The starting design was a 74-residue minibinder set against a largely helical surface of its target, a bacterial acyl-CoA dehydrogenase/oxidase C-terminal domain-containing protein.

Target sequence: MEELPRERLALAVNAVAAIRGMLDITSNYAQEREAFGKPISQFQHLRFKFAEMETKYRLNSAFIKECLNLFQTNSLDTGTASMAKLASTEAQCEIADTCLQMFGGYGYMKEYPISRAFADARIQKIYGGTSEIMLELISRDSFSNKS

Starting binder: MSKVERFRVISAELERRHPGTKPFLDRLEELIKKGSPPRKMVLVIMDLIEDFAGNAKAVVDIAEFSKLFTRLIN

Predicted complex (target, then binder):
């Protein structure tokens, strides 16, 4: 039981590391890739997507740091650790998909790092328990009438 | 091979490619030698990611290192 919260936090950290990498790779690409005579990073809809993705990164990183503090004081419960894993790995997949779309056809080419990040995101979502298992563990505290 | 020796193998490649990672890798090695709780090591990894944010090549390599490190401390 104690090892499972630690394993979930480690997976969450791996997820935010992957998110950071995808954002940096895609930011570089968006600043170099042009459409309609300017870098795609200059189009408002892409800038807003990046703002949303950076927000998710920062929120997940902050939550993981809080979970690590709770773990240090033996105050981290299974539900909270499951939240960290669920939220970060779902964000990882969502961000991978968004970043892949910005690459268009190049995003599926093996020599581009984003294609590997996309495949890894799907695998990480399964490790340490599926999203459905995480949702079950989280929900038990919401409706617990049993100790 | 000891946990410290295995750590040195995976950390040497990251340091070779990104010398600025050395202070963080040195701290992780010290924590391993002291038998510190894994939570302190994970905090160092979070700091490492944040320190290199914006450097795509470094962060991609740091992300791979994080996966290898997680397997080492399990």
């Amino acid at each position: 039981m104690e090892e499972l919260p630690r394993e979930r936090l480690a997976l969450a950290v791996n997820a935010v590391a992957a998110i950071r990498g995808m954002l940096d790779i895609t930011s570089n690409y968006a600043q170099e890739r042009e459409a309609f005579g300017k870098p795609i990073s200059q189009f408002q809809h892409l800038r807003f997507k990046f703002a949303e993705m950076e927000t998710k990164y920062r929120l997940n990183s902050a939550f993981i740091k809080e979970c690590l503090n709770l773990f240090q004081t033996n105050s981290l419960d299974t539900g909270t650790a499951s939240m960290a894993k669920l939220a970060s790995t779902e964000a990882q997949c969502e961000i991978a998909d968004t970043c892949l779309q910005m690459f268009g056809g190049y995003g599926y080419m093996k020599e581009y790092p984003i294609s590997r990040a996309f495949a890894d995101a799907r695998i990480q979502k399964i490790y340490g328990g599926t999203s459905e298992i995480m949702l079950e563990l989280i929900s038990r505290d919401s409706f617990s009438n049993k100790s | 091979m000891s946990k410290v020796e295995r750590f040195r193998v995976i950390s040497a490649e990251l340091e070779r490619r990104h010398p600025g990672t050395k202070p963080f890798l040195d701290r992780l090695e010290e924590l391993i030698k002291k038998g510190s709780p894994p939570r302190k090591m994970v905090l160092v990894i979070m700091d490492l990611i944040e320190d290199f944010a914006g450097n795509a090549k470094a962060v991609v390599d740091i992300a791979e290192f994080s996966k290898l490190f997680t397997r080492l401390i399990n």

All structures and effects on binding described here were computed, not measured.

The binder lay on the target through its third and fourth helices. On helix 3, V42, L43 and M46 covered a hydrophobic patch around target V13, I64 and L68, while E50 paired with target K65. Helix 4 ran from A56, beside target D24 and I25, past target N14 to T70, beside target A10.

The first step, E50A, removed the helix 3 carboxylate that formed a salt bridge with target K65. Predicted affinity declined from that of the starting design, which remained the reference, the best design so far and the basis for the next substitution. The variant could not be placed reliably, but loss of the charge pair was a plausible cause.

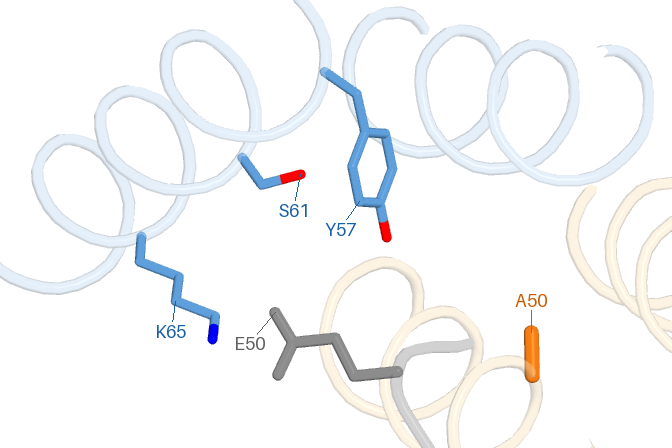
E50A laid onto the earlier pose near target Y57, S61 and K65, with the old side chain gray, the new one orange and target residues blue. Only one of the repeated predictions is pictured each time, with dashes for its possible hydrogen bonds; a bond that most other predictions lack is treated as absent in the text.

V59S replaced a helix 4 valine that rested against target R20 and G21. The variant was expected to bind far more tightly and became the reference. Serine stayed against target R20 and hydrogen-bonded to target D24, suggesting that a small hydroxyl suited this charged spot better than a branched hydrocarbon. Elsewhere, binder V60 reached target G21, and binder N74 hydrogen-bonded to target R6.

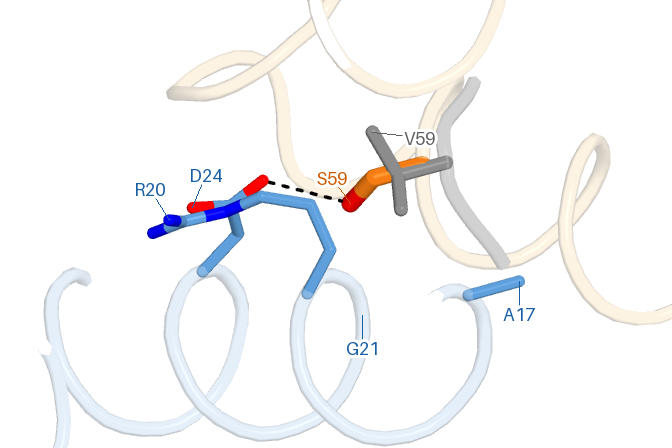
V59S beside target R20, G21 and D24.

A56L enlarged a helix 4 alanine that sat against target D24 and I25. The substitution severely compromised modelled affinity and was dropped. No dependable pose emerged, so a poor fit of the branched leucine at this close approach was only an inference.

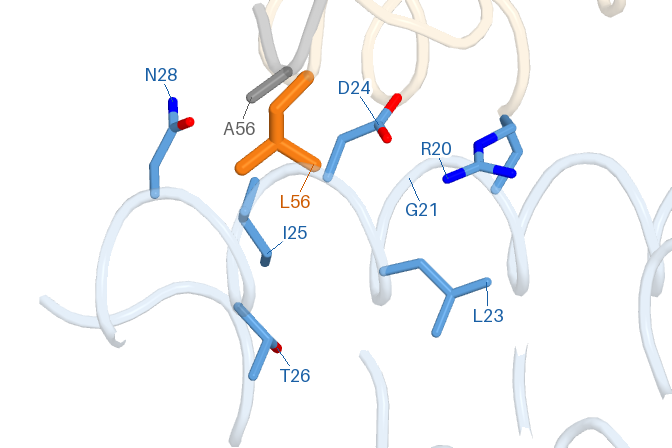
A56L laid onto the earlier pose near target D24, I25 and N28.

A56Y+S59N changed that same alanine together with the serine bonded to target D24. Predicted affinity fell far below the reference, and the binding geometry was uncertain. The ring may have crowded the target helix, or asparagine may have disrupted the hydrogen bond, but neither substitution was tried alone.

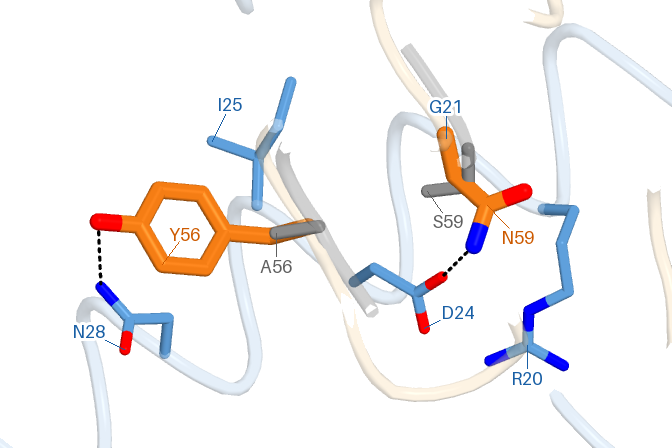
A56Y+S59N with target R20, D24, I25 and N28.

V42L lengthened a helix 3 side chain in contact with target V13 and L68. Tighter binding was predicted, and the substitution joined V59S in the reference. Leucine kept those partners and reached target A10, probably filling the hydrophobic patch more completely. Binder T70 also regained contact with target A10.

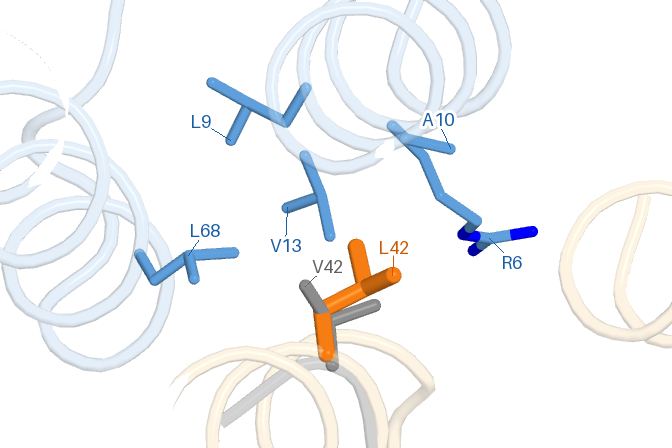
V42L among target L9, A10, V13 and L68.

P37H altered a loop proline just before helix 3 that had no consistent contact with the target. Computed affinity was conserved, and the reference stood. Histidine only grazed target E2, apparently adding little, while binder I49 lost a contact it had made with target Y57.

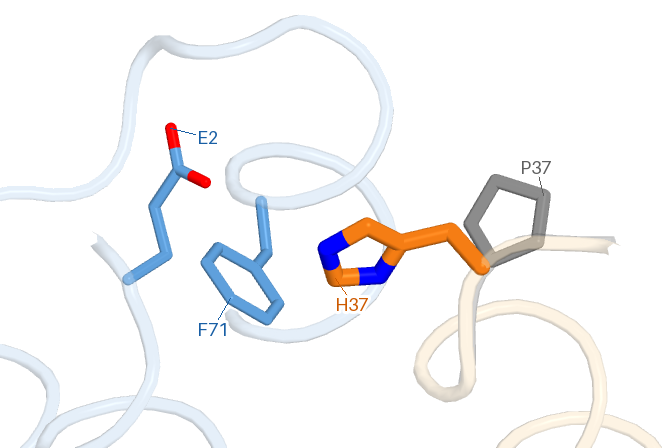
P37H near target E2 and F71.

T70R replaced a helix 4 threonine that touched target A10 and hydrogen-bonded to target N14. The prediction showed no real departure from the reference. Arginine lay along target A10, L11 and N14 without the hydrogen bond, while binder I49 left target Y57 and binder K67 left target N14. Gains and losses may have cancelled.

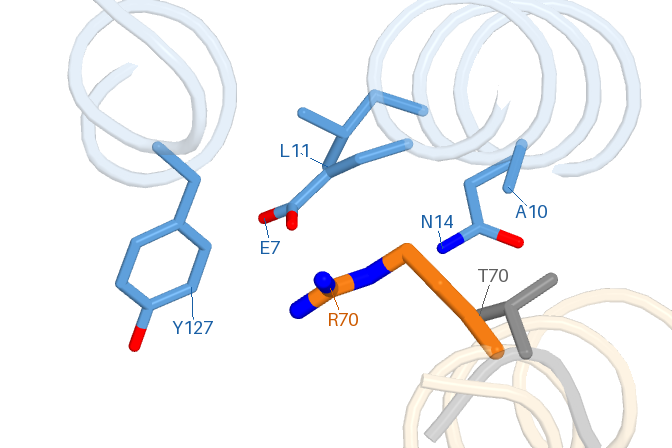
T70R beside target A10, L11 and N14.

I49E+E50W changed neighbours on helix 3: the isoleucine lay against target A17, R20 and Y57, and the glutamate paired with target K65. This variant was expected to bind far more weakly and was set aside. Its placement was unreliable. Putting a charge at a packing position and trading a salt bridge for a bulky ring could both have hurt, in unknown proportions.

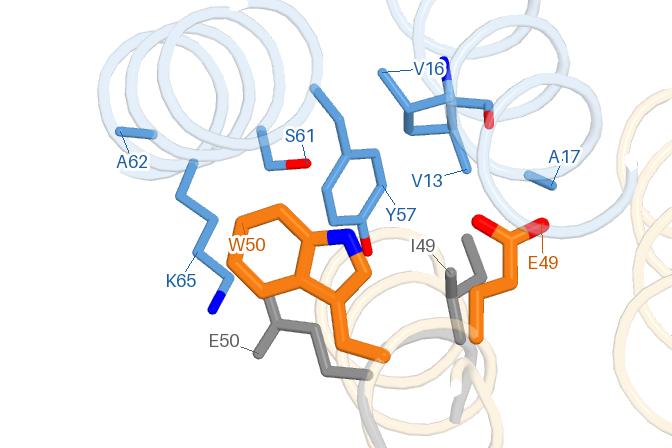
I49E+E50W laid onto the earlier pose near target A17, Y57 and K65.

A56M returned to the alanine facing target D24 and I25. Modelled affinity was maintained, and the reference kept alanine. Methionine preserved those contacts and extended to target N28. Size alone therefore could not explain the leucine result; a flexible, unbranched chain perhaps found room where a branched one could not.

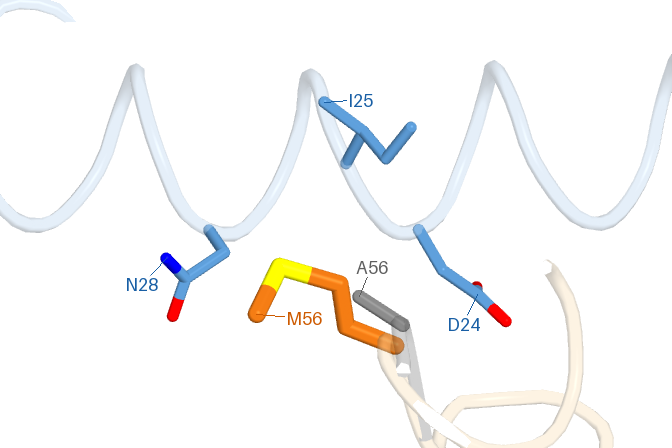
A56M with target D24, I25 and N28.

L43F put an aromatic ring in place of a helix 3 leucine lying against target K65 and L68. Predicted affinity stayed level with the reference. Phenylalanine held target L68 and exchanged target K65 for N69, while binder I49 lost target Y57. The ring seemed to shift the packing without improving it.

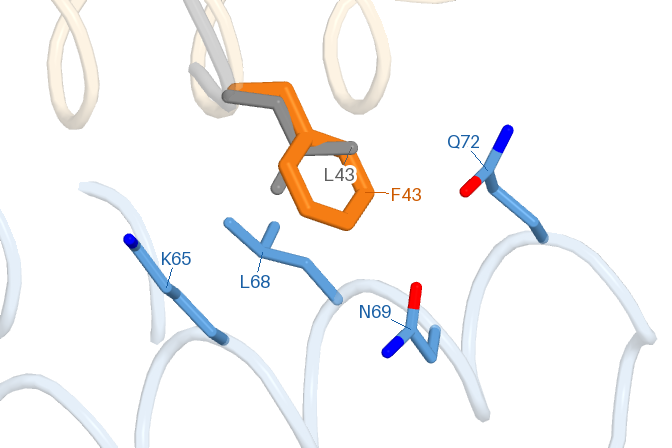
L43F beside target K65, L68 and N69.

P37H+R39G combined the loop histidine, replacing a proline with no lasting contact, with removal of a helix 3 arginine that leaned on target F71 and Q72. The pair was expected to bind more tightly, and both substitutions entered the reference. H37 now lay against target F71 and Q72 and hydrogen-bonded to the F71 backbone and to target N74. G39 made only glancing contact, but binder P38 reached target F71 and binder K40 reached target Q72. Binder I49 and V60 lost target Y57 and G21, respectively. Because P37H alone had been neutral, removing the arginine plausibly let the histidine settle in, although R39G was never tried by itself.

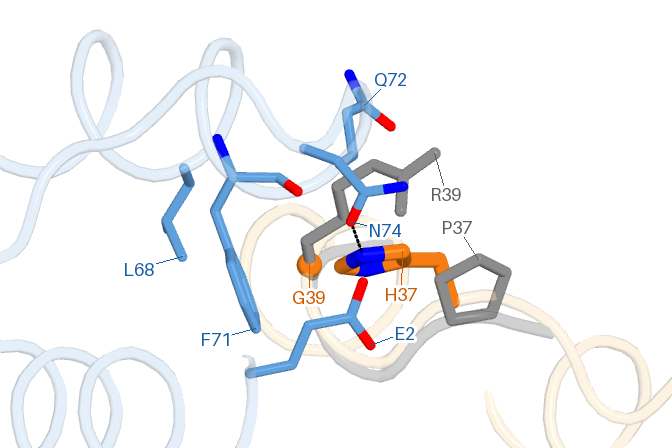
P37H+R39G near target F71, Q72 and N74.

L43Y revisited the leucine against target K65 and L68. Computed affinity was essentially unchanged, so leucine stayed. Tyrosine kept the same partners. The binder's G39 backbone bonded to target Q72 and its D47 paired with target K65, but H37 lost its bond to target N74, possibly offsetting those additions.

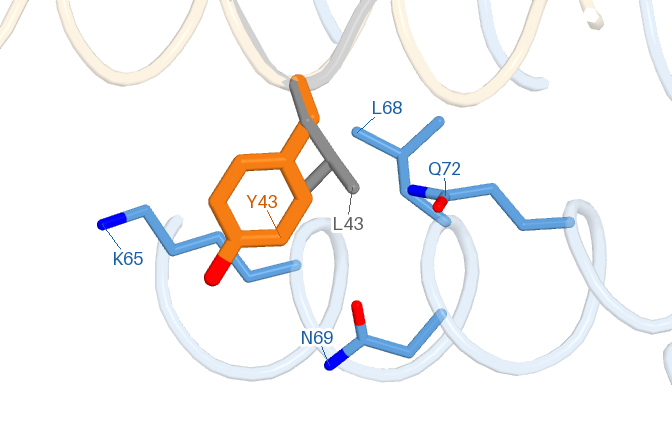
L43Y beside target K65, L68 and Q72.

V60R+S66Y changed helix 4 at a valine touching target I25 and a serine hydrogen-bonded to target N14. Predicted affinity did not move appreciably from the reference. Arginine only brushed target I25 and P113, whereas tyrosine lay on target V13 and N14 and bonded to the A10 backbone. Binder D47 paired with target K65, but binder L42 and T70 lost target A10, and binder K67 lost target N14. New contacts appeared simply to replace old ones.

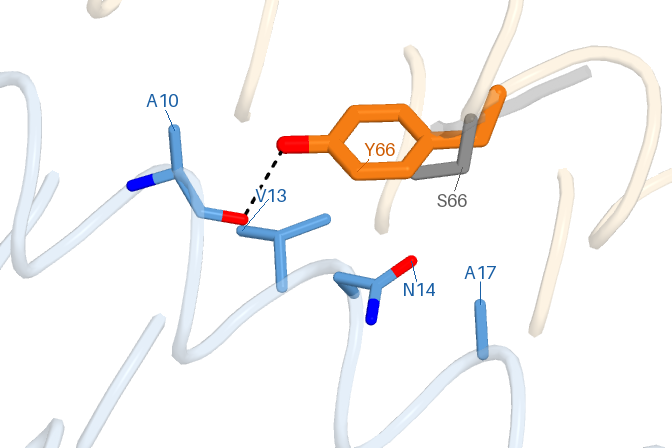
S66Y among target A10, V13, N14 and A17.

S59K replaced the serine that touched target R20 and hydrogen-bonded to target D24. Weaker binding was expected, and serine was retained. Lysine lay against target R20, G21 and D24 but lacked the hydrogen bond and brought its positive charge near R20, both likely costs. Binder K40 and V60 also lost target Q72 and I25, respectively, although binder K67 gained a backbone hydrogen bond with target N14.

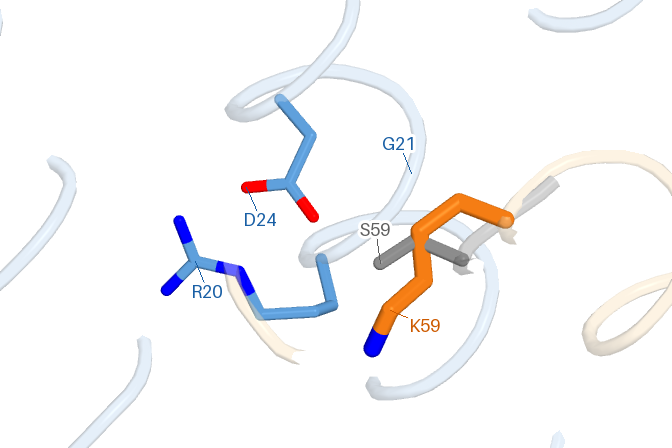
S59K beside target R20, G21 and D24.

E50D shortened the acidic side chain paired with target K65. Modelled affinity was conserved, and the reference kept glutamate. Aspartate preserved the salt bridge and hydrogen-bonded to target Y57, which binder I49 also touched again. Taken with E50A, this suggested that the charge mattered more than the length.

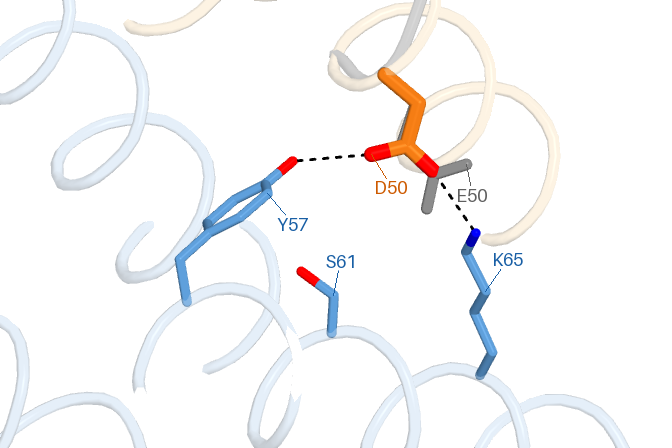
E50D with target Y57, S61 and K65.

E50D+K57E repeated that shortening and reversed the charge of binder K57, a helix 4 residue without a stable target partner. The prediction was about level with the reference. The contacts gained matched those of E50D alone, and binder E57 stayed unengaged, which probably explained why its charge made little difference.

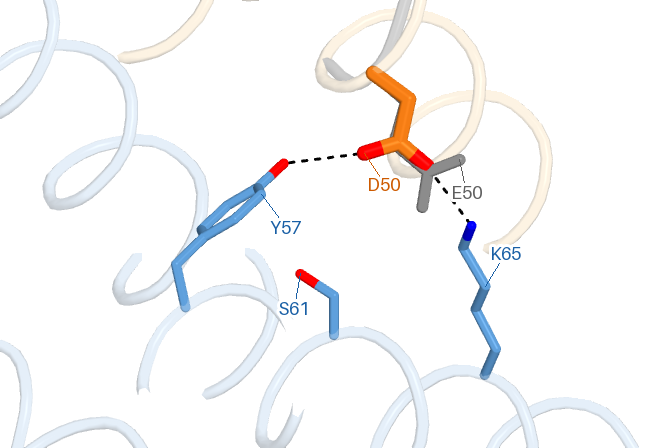
E50D from the paired substitution, near target Y57, S61 and K65.

D47A removed a helix 3 carboxylate that only skimmed target K65. The variant was expected to bind about as tightly as the reference and was not kept. Alanine made no persistent contact, consistent with binder E50 being the more important partner for that lysine.

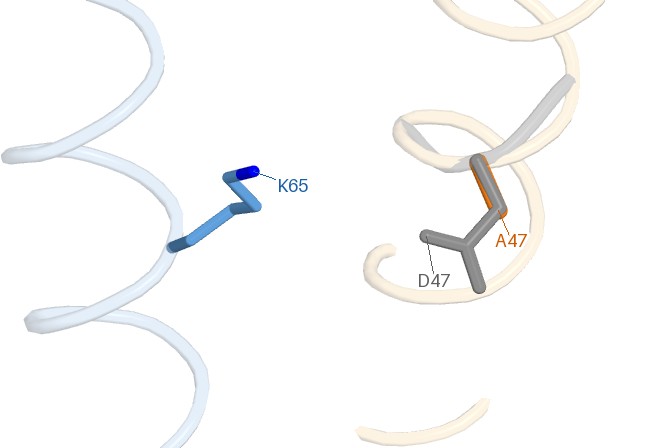
D47A near target K65.

N74L changed the binder's C-terminal residue, by then only loosely touching target R6 and E7. Computed affinity was preserved, leaving the reference in place. Leucine settled against target R6, E7 and A10, with a backbone hydrogen bond to R6. Binder V60 and T70 gained packing against target G21 and N14, respectively, while binder S59 lost its packing against target D24. The contacts did not explain the absence of a gain.

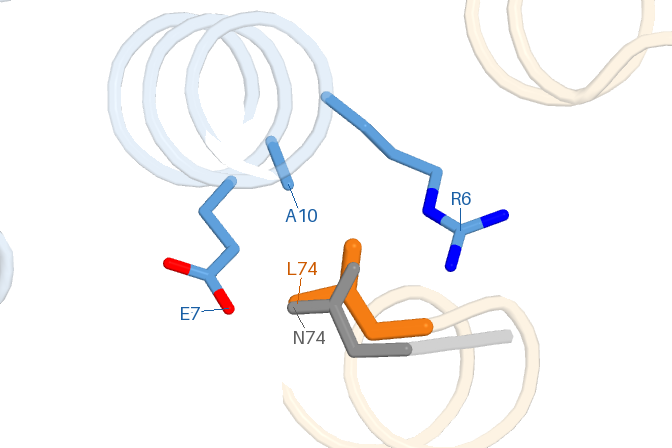
Binder N74L beside target R6, E7 and A10.

The best design overall carried P37H+R39G+V42L+S59 in place of the starting residues, the serine coming from V59S. Its interface was modelled with confidence, and it was predicted to bind far more tightly than the starting design.

Final binder: MSKVERFRVISAELERRHPGTKPFLDRLEELIKKGSHPGKMLLVIMDLIEDFAGNAKASVDIAEFSKLFTRLIN

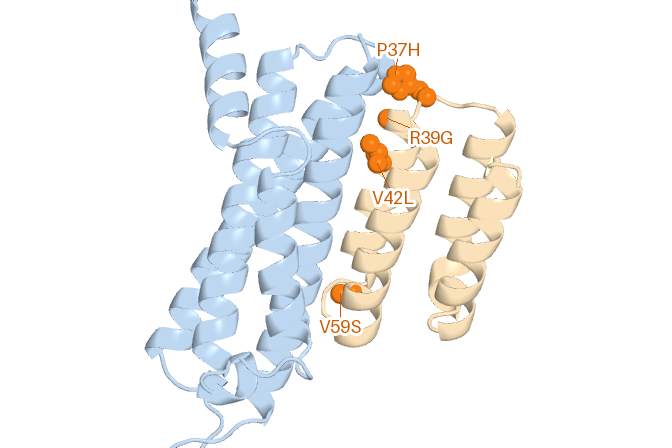
The whole final complex, with the target pale blue, the binder pale orange and side chains that differ from the start as orange spheres.

The predictions favored a hydrophobic centre bordered by well-matched polar groups. In the final model, binder L42, L43, I45, M46 and I49 covered the surface around target V13, A17, I64 and L68. Leucine was preferred to valine at binder position 42, while aromatic rings at 43 added nothing. At the border, the favored binder residues were serine at 59, hydrogen-bonding to target D24, and either acid at 50, pairing with target K65. Near target F71 and Q72, histidine at binder position 37 was favored in combination with glycine at 39. Binder S66, K67 and T70 gathered around target N14, with K67 also pairing with target D120, and the larger residues tried at 66 and 70 brought no net gain.

Binder position 56 accepted alanine or methionine but not leucine. The predictions also argued against lysine at 59, close to target R20, against removing the acid at 50, and against the combinations A56Y+S59N and I49E+E50W.